Designing a minibinder against a Streptomyces SGNH hydrolase-type esterase domain-containing protein

Target sequence: MACSGARTFNVLGDGQSGEVGQLAAGYLDQNTTLVTLSIGGNDARFSDIMKKCIDLQDPQLTTCPYSELDNQDPVTGEDAPGTTGNLKDWAPKWLHDTVRPRIVKTLTALHTAAPHAKIVLMGYPRLVEKDRSCFPGAYEDVENVWVRGLADNLASEMAGAVSDAGTWAVFSDPRTNFDGKAACGNPETIHAIVETGRERADTEAPAASMKTLHPKIAGARIYADTLEQTLKKM

Starting binder sequence: SSRQREYRRAARAFRVLALSDDDEDEDEEEPEIDADLEVVVDEESGLRVVRITLPDGEIVVVIGPDPRIAFWAVRGFISRYRRRR

Predicted complex (target, then binder):
């Protein structure tokens, strides 16, 4: 099943929490003093949500928070109870009730494998601007408000997971450093969907969408600066 | 100093691996192996593990699906390592 768990449209390129837990035992040890990881976006279905919002593939839905996804749990592949109906009604609860505990479990597994390490959880930026959009179709500026709010919810739950886990975990939050510089921003440091002419695979095909909402090189530098700011405070 | 030269080699090698906007443009340049890095890709998940071994045996690990995330860790590691010196 090539890619059934790996999507062609993948926000910020994180993996599932269970996959990180499986890798931890192979690469961590008693001499490990620092671990950094990016996790939680796939568990949150953030790529699925953003793709739905940008694509608006259901002509009966005109706004992102009133859209629906299938009820699939991205970690287990099974049905995810409570994830049917409008995104606005379940997505924040999913972040709190399911994603946060999964992040805690992953952080704890890393700590068990590397008990002397500080573990830095890398957060997610707000991927879109507050007051502007350059996405085609039915996506409008007002959608940015809800999407940014969901990103803020995810950040809150990730910070909470770090607090739940222990003093050996630290949250590195890039949101402020990306302000004004997201997709459709100025300068744009996160790819928007319409910025796909560079390396097309070609046909408006999945390869172009794989860059959608991924950091450009300047965005990757903002992540690095954020991490450095976090490490200096430790 | 030799530590500062070590940092520059590590950062440059990592930047080649991690941070070209033109990487999908076949920036096929062989990564410089100026630092003690091990890069592993998990085929099922696409996750990458970058394991950095410091001269004193200390291990720094970056876990993520994107080489650019690994670059963040190298910059952070260089900064932290210098502070401890």
């Amino acid at each position: 099943m090539a890619c059934s768990g790996a999507r062609t449209f993948n926000v910020l390129g994180d993996g599932q929490s269970g996959e990180v837990g499986q890798l931890a035992a192979g690469y961590l040890d008693q001499n490990t003093t620092l671990v950094t990881l990016s996790i939680g976006g796939n568990d949150a279905r953030f790529s699925d949500i953003m793709k739905k919002c940008i694509d608006l593939q259901d002509p009966q839905l005109t706004t992102c928070p009133y859209s629906e996804l299938d009820n699939q749990d991205p970690v287990t592949g099974e049905d995810a109870p409570g994830t049917t109906g409008n995104l606005k009604d379940w997505a924040p609860k999913w972040l709190h009730d399911t994603v946060r505990p999964r992040i805690v479990k992953t952080l704890t597994a890393l700590h068990t494998a590397a008990p002397h390490a500080k573990i830095v959880l890398m957060g997610y930026p707000r991927l879109v601007e507050k007051d502007r959009s350059c996405f085609p179709g039915a996506y409008e500026d007002v959608e940015n408000v809800w999407v940014r709010g969901l990103a803020d919810n995810l950040a809150s739950e990730m910070a909470g997971a770090v607090s739940d886990a222990g003093t050996w975990a630290v949250f590195s939050d890039p949101r402020t450093n990306f302000d004004g510089k997201a997709a459709c921003g100025n300068p744009e440091t996160i790819h928007a969907i319409v910025e796909t002419g560079r390396e097309r695979a070609d046909t408006e095909a999945p390869a172009a969408s794989m860059k959608t909402l991924h950091p450009k090189i300047a965005g990757a530098r903002i992540y690095a600066d954020t991490l450095e700011q976090t490490l200096k405070k430790m | 100093s030799s530590r500062q030269r070590e940092y520059r080699r590590a950062a440059r090698a990592f930047r080649v691996l991690a941070l070209s906007d033109d990487d999908e443009d076949e920036d096929e340049e062989e990564p410089e192996i100026d630092a003690d890095l091990e890069v592993v890709v998990d085929e099922e998940s696409g996750l990458r593990v970058v394991r950095i071994t410091l001269p004193d045996g200390e291990i720094v690990v970056v876990i993520g699906p994107d080489p650019r995330i690994a670059f963040w860790a190298v910059r952070g590691f260089i900064s932290r390592y210098r502070r401890r010196r």

All structures and binding effects described here are computed predictions, not measurements.

1. Problem: Is binding gained or reduced by swapping binder valine 61 to tyrosine and valine 62 to lysine? Solution: Greatly reduced, in the prediction. In the baseline, Val61 on the third strand rests against target Leu28 and forms backbone hydrogen bonds with target Leu34 and Thr36, while Val62 only grazes Thr36. The mutant cannot be placed reliably on the target. Added bulk or charge may disturb the strand pairing, but neither swap can be singled out.

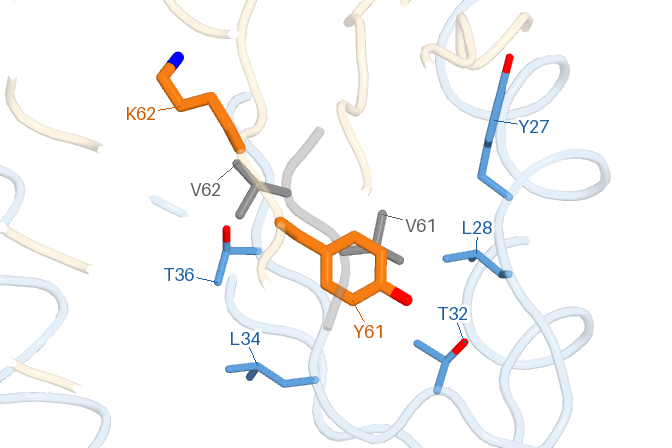
Valine 61 to tyrosine and valine 62 to lysine, overlaid on the baseline pose, with old side chains gray, new ones orange, and target residues including Leu28, Leu34 and Thr36 blue. Only one of the repeated predictions is pictured each time, with dashes for its possible hydrogen bonds; only those that persist from model to model count as bonds in the text.

2. Problem: Is binder glycine 76 to leucine an upgrade or a downgrade for binding? Solution: A large predicted upgrade. Gly76, in the second helix, makes no lasting contact, whereas leucine reaches target Leu227 and Glu228. Binder Phe77 also gains contacts with target Thr36 and Leu227, and binder Val49 with target Leu23. The nonpolar side chain probably fills space that glycine leaves empty, and may also steady the helix. This mutant becomes the baseline.

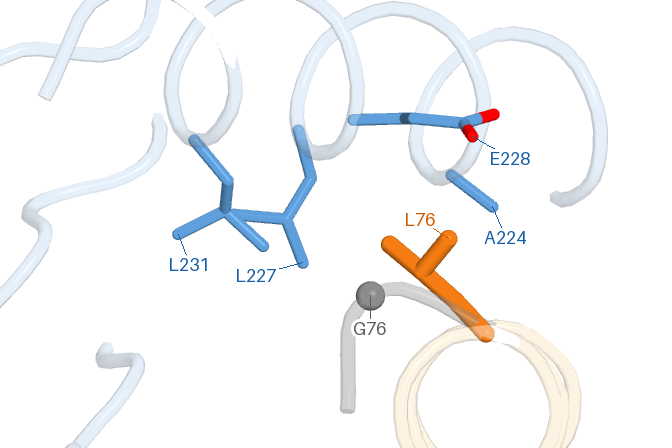
Glycine 76 to leucine, with target Ala224, Leu227, Glu228 and Leu231.

3. Problem: Would the binder's serine 45 to tyrosine mutant outcompete the baseline? Solution: No, it is predicted to lose. Ser45, in a loop, just brushes target Ala6. Tyrosine lies against target Cys3 and Phe9, and binder Asp66 picks up target Pro215, but binder Val49 leaves target Leu23. The added contacts may not repay that loss of nonpolar packing.

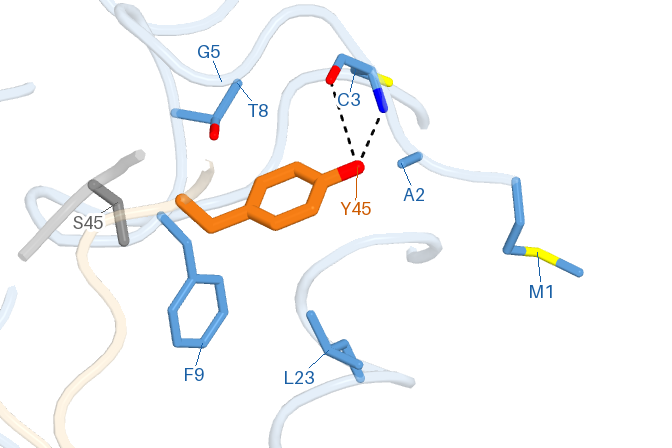
Serine 45 to tyrosine, with target residues including Cys3, Phe9 and Leu23.

4. Problem: What verdict would you give binder glutamate 43 to glutamine with arginine 51 to phenylalanine? Solution: Very unfavourable; predicted binding falls sharply. Arg51, on the second strand, lies against target Tyr27, hydrogen-bonds to its backbone and forms a salt bridge with target Asp29. Phenylalanine keeps only the packing. Binder Glu38 and Val49 also lose Tyr27, and binder Ile59 stops packing against target Asn31. Loop position 43 gives up only a faint touch on target Met1, so losing arginine is the likelier cause, though it is not tested alone.

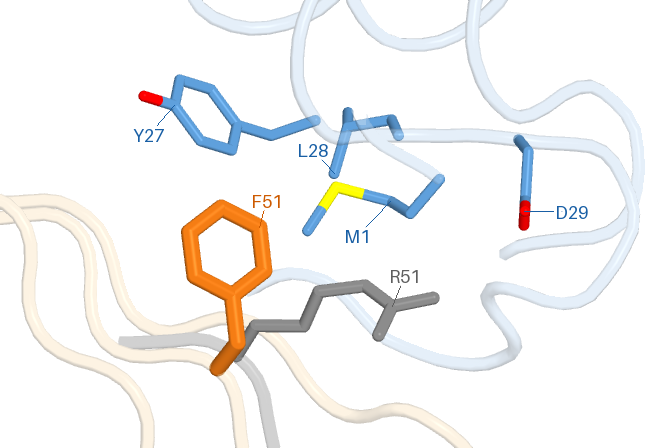
Arginine 51 to phenylalanine, with target Met1, Tyr27, Leu28 and Asp29.

5. Problem: Up, down, or flat: binding after swapping binder aspartate 42 to methionine? Solution: Far down, as modelled. Asp42, on the first strand, contacts target Leu23. Methionine meets target Tyr27 instead, while binder Glu38 and Val40 lose that ring and binder Arg68 loses target Ile217. Despite new contacts elsewhere, the longer side chain seems to displace useful packing around Tyr27.

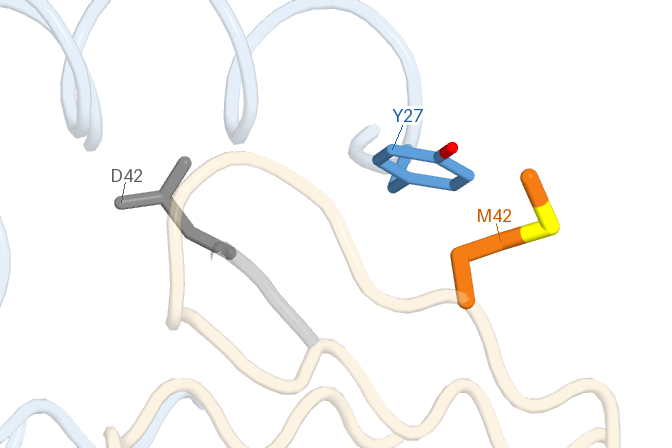
Aspartate 42 to methionine beside target Tyr27, with the old binder overlaid on the new pose.

6. Problem: Verdict on binder glutamate 44 to aspartate? Solution: Neutral, by prediction. Glu44 sits in a loop with no consistent partner, and aspartate only skims target Cys3. Keeping the charge while shortening such a peripheral side chain probably changes little. The baseline keeps Glu44.

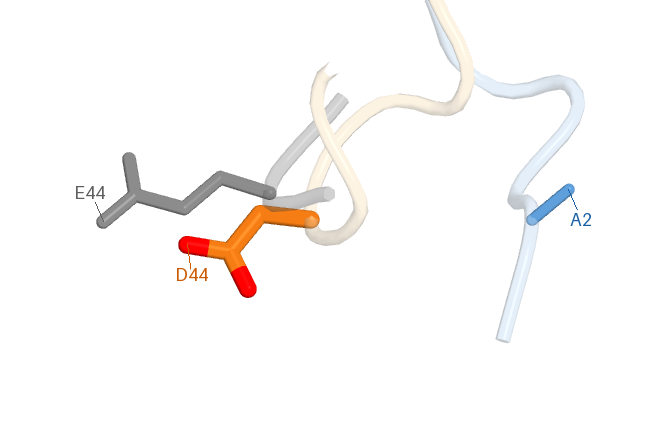
Glutamate 44 to aspartate, with target Ala2.

7. Problem: Is binding gained or reduced with binder glutamate 44 to aspartate plus isoleucine 59 to serine? Solution: Predicted binding is reduced. Ile59, on the third strand, nestles against target Asn31 and Thr32 and pairs with the backbone of target Thr33. Serine hydrogen-bonds to all three but loses the packing; the binder shifts, and its Arg51 loses the hydrogen bond to target Tyr27. Asp44 has no stable contact and is neutral alone, which points to serine as the liability.

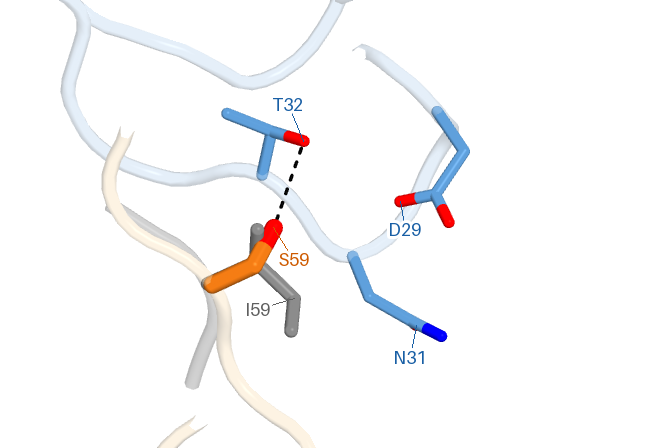
Isoleucine 59 to serine, with target Asp29, Asn31 and Thr32.

8. Problem: Is binder glutamate 28 to valine an upgrade or a downgrade? Solution: Neither; it is a sideways move in predicted binding. Glu28, in a loop, leans on target Ile217, which the shorter valine scarcely reaches. That contact appears to contribute little, and the swap is not kept.

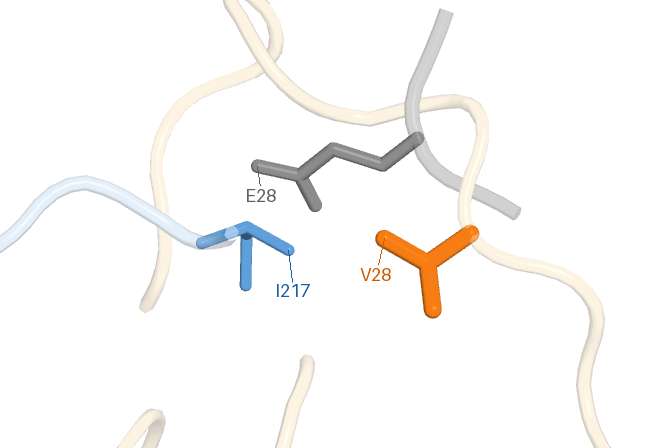
Glutamate 28 to valine, with target Ile217.

9. Problem: Would a mutant with binder arginine 68 to phenylalanine and phenylalanine 77 to tryptophan outcompete the baseline? Solution: No, it is expected to lose. Both sit in the second helix. Arg68 touches target Ile217 near the like charge of target Lys211; phenylalanine removes that repulsion but finds no partner. Phe77 contacts target Leu34, Thr36, Leu227 and Leu231, while tryptophan keeps only Leu34 and Leu231. The binder repositions, gaining contacts through its Phe14 and Leu17 but losing some through Trp72, Leu76 and Arg80. The helix probably fits less well, and either swap could be responsible.

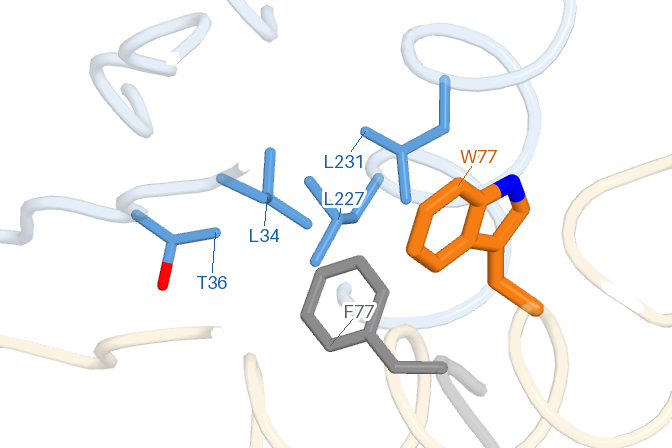
Phenylalanine 77 to tryptophan, with target Leu34, Thr36, Leu227 and Leu231.

10. Problem: What verdict would you give binder aspartate 42 to glutamate with glutamate 43 to tyrosine? Solution: Neutral; computed binding is flat. Position 42 lets go of target Leu23, and position 43 loses its glancing contact with target Met1. Neither new side chain settles on the target, suggesting that the old contacts are dispensable in this combination. The baseline stands.

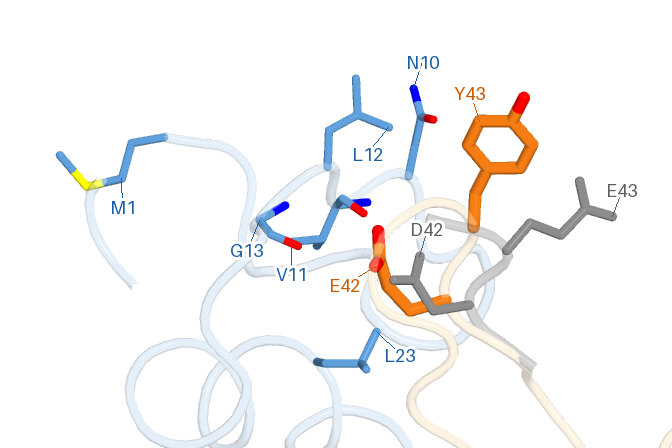
Aspartate 42 to glutamate and glutamate 43 to tyrosine, with target residues including Met1 and Leu23.

11. Problem: Up, down, or flat: binding after swapping binder glutamate 29 to glutamine? Solution: Flat, as predicted. Neither side chain engages the target from this loop, so the charge probably matters little. Binder Trp72 loses target Ile217 at no apparent cost, and the baseline is unchanged.

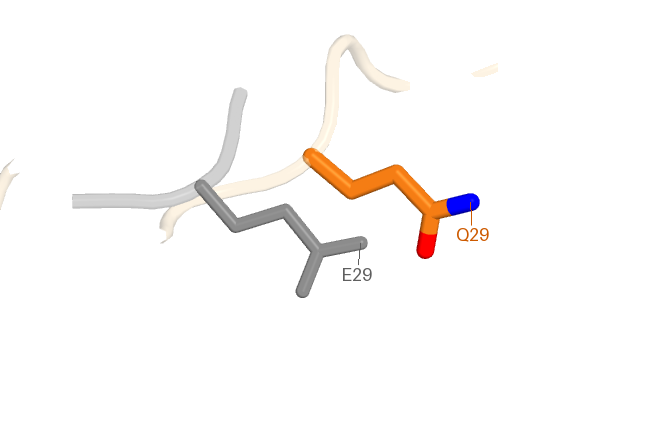
Glutamate 29 to glutamine, with the old binder overlaid on the new pose and no target residue near enough to draw.

12. Problem: Verdict on binder glutamate 28 to aspartate? Solution: Neutral for modelled binding. The loop residue trades packing against target Ile217 for a salt bridge with target Arg221. Water may compete for these charges, leaving little net benefit. Glu28 stays.

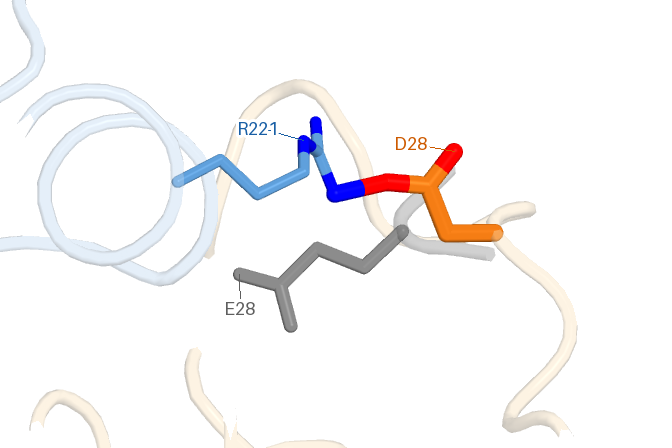
Glutamate 28 to aspartate beside target Arg221, with the old binder overlaid on the new pose.

13. Problem: Is binding gained or reduced with binder glutamate 43 to leucine? Solution: Neither; it is predicted to be about the same. Glu43 hardly reaches target Met1, and leucine finds no surface to bury itself against. A new contact between binder Val49 and target Ala24 makes no evident difference, and the swap is not kept.

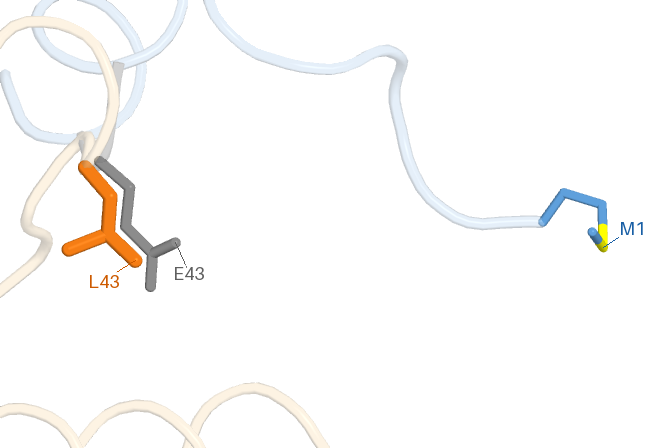
Glutamate 43 to leucine, with target Met1.

14. Problem: Would a mutant with binder isoleucine 63 to lysine and tryptophan 72 to tyrosine outcompete the baseline? Solution: No, it is predicted to lose heavily. Ile63, on the third strand, sits against target Val35, Leu37 and Leu110 and pairs with the backbone of target Thr36 and Ser38. Trp72, in the second helix, covers target Ile217, Ala220 and Arg221. The mutant yields no trustworthy bound arrangement. Placing lysine's charge among nonpolar residues is a plausible cause, but the swaps are not separated.

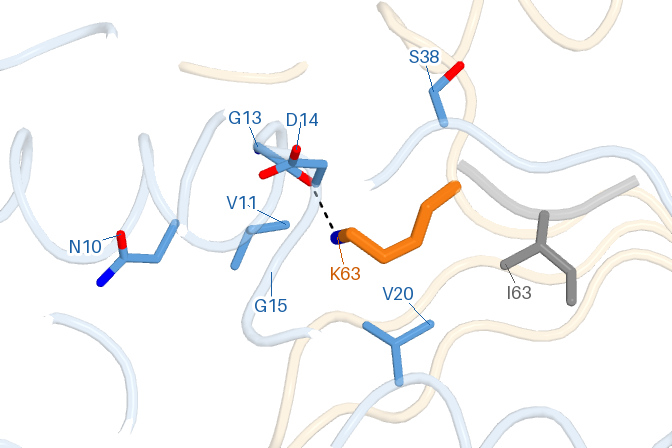
Isoleucine 63 to lysine, with target residues including Val11, Asp14, Val20 and Ser38.

15. Problem: Is binder proline 65 to threonine an upgrade or a downgrade? Solution: Neither; predicted binding holds level. Both residues make only marginal contact with target Ser38, and binder Trp72 loses target Ile217 without evident penalty. This loop does not seem to need proline's rigidity, though the baseline retains it.

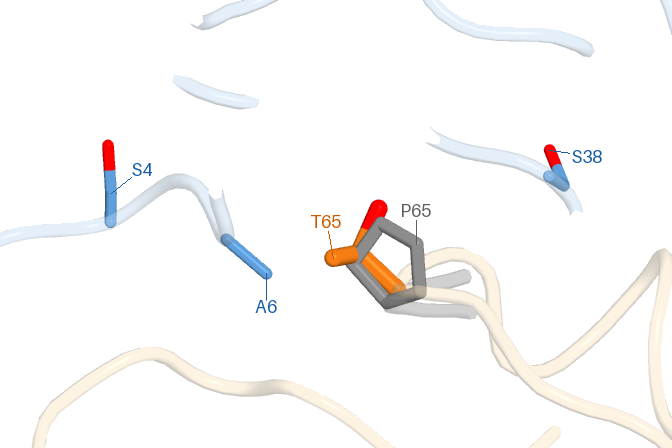
Proline 65 to threonine, with target Ser4, Ala6 and Ser38.

16. Problem: What verdict would you give binder aspartate 42 to glutamate alone? Solution: Very unfavourable; computed binding drops steeply. Like methionine, glutamate moves from target Leu23 to Tyr27, and binder Glu38 and Val40 lose that ring. The binder shifts, its Ile63 leaving target Val35 as its Pro65 meets target Ser38. In mutant 10, the same glutamate does not settle on Tyr27 and is tolerated, so the harm may lie in crowding that ring rather than in length itself.

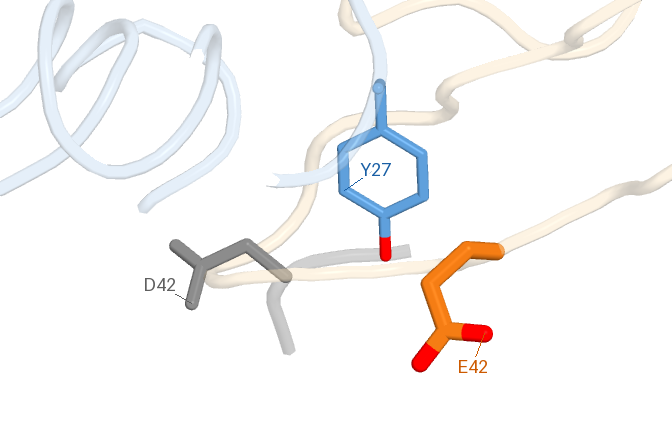
Aspartate 42 to glutamate beside target Tyr27, with the old binder overlaid on the new pose.

17. Problem: Up, down, or flat: binding after swapping binder phenylalanine 77 to lysine? Solution: Far down, in the prediction. Phe77 bridges Leu34 and Thr36 on a target strand and Leu227 and Leu231 on a target helix. Lysine retains only Leu34. The binder moves, making some new contacts while its Ile63 loses target Val35. A flexible, charged side chain is probably a poor match for this leucine-rich patch.

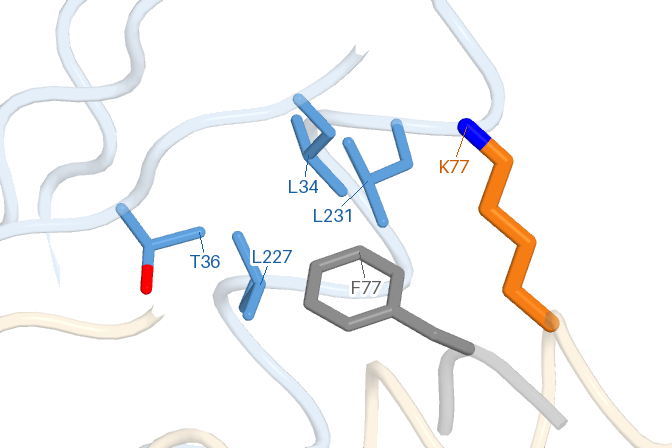
Phenylalanine 77 to lysine, with target Leu34, Thr36, Leu227 and Leu231.

18. Problem: Verdict on binder valine 60 to glutamate with tryptophan 72 to glutamate? Solution: Beneficial for predicted binding. On the third strand, Glu60 touches target Leu34 as valine does. Glu72 preserves tryptophan's contacts with target Ile217, Ala220 and Arg221 and adds a salt bridge to Arg221. Binder Asp66 gains target Pro215, although binder Arg75 now lies near the like-charged Arg221 and binder Phe77 loses target Leu231. The salt bridge may explain the gain, but neither swap is tested alone. Both are carried forward.

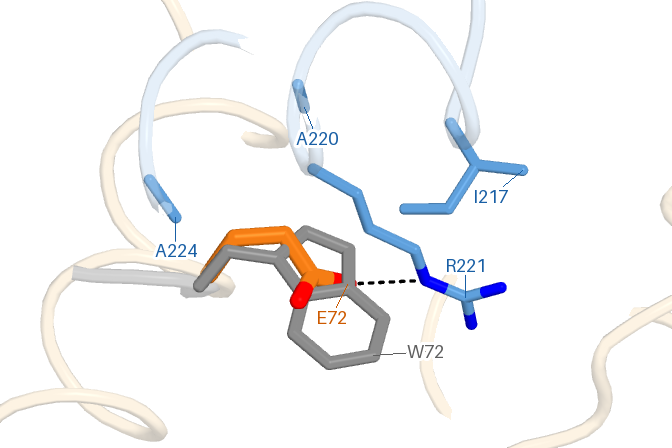
Tryptophan 72 to glutamate, with target Ile217, Ala220, Arg221 and Ala224.

The best design overall combines glycine 76 to leucine, valine 60 to glutamate and tryptophan 72 to glutamate. Its interface is modelled with confidence, and its predicted binding is far better than that of the starting binder.

Final binder sequence: SSRQREYRRAARAFRVLALSDDDEDEDEEEPEIDADLEVVVDEESGLRVVRITLPDGEIEVVIGPDPRIAFEAVRLFISRYRRRR

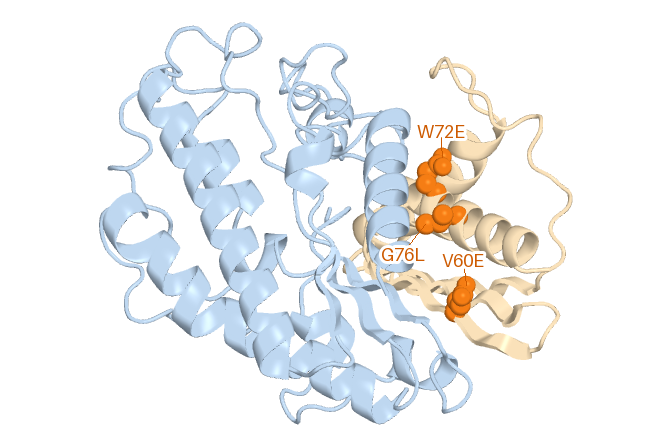
The whole final complex, with the target pale blue, the binder pale orange and side chains that differ from the start as orange spheres.

The predictions favour a binder whose third strand pairs with the target backbone from Asn31 to Ser38, with branched nonpolar side chains at binder positions 59, 61 and 63. In the second helix, they favour Leu76 and Phe77 against the patch around target Leu227. Around target Tyr27, they favour packing from binder Glu38, Val40 and Val49, with binder Arg51 also reaching target Asp29 and a short aspartate at binder position 42. Binder Glu72 opposite target Arg221 is favoured too, at least alongside binder Glu60.

They argue against lysine at binder position 77, serine at 59, tyrosine at 45 and longer side chains at 42 that intrude on target Tyr27. Paired swaps also cast doubt on bulk or charge at binder positions 61 to 63, phenylalanine at 51 or 68, and tryptophan at 77. The single swaps tried at binder loop positions 28, 29, 43, 44 and 65 leave predicted binding about the same.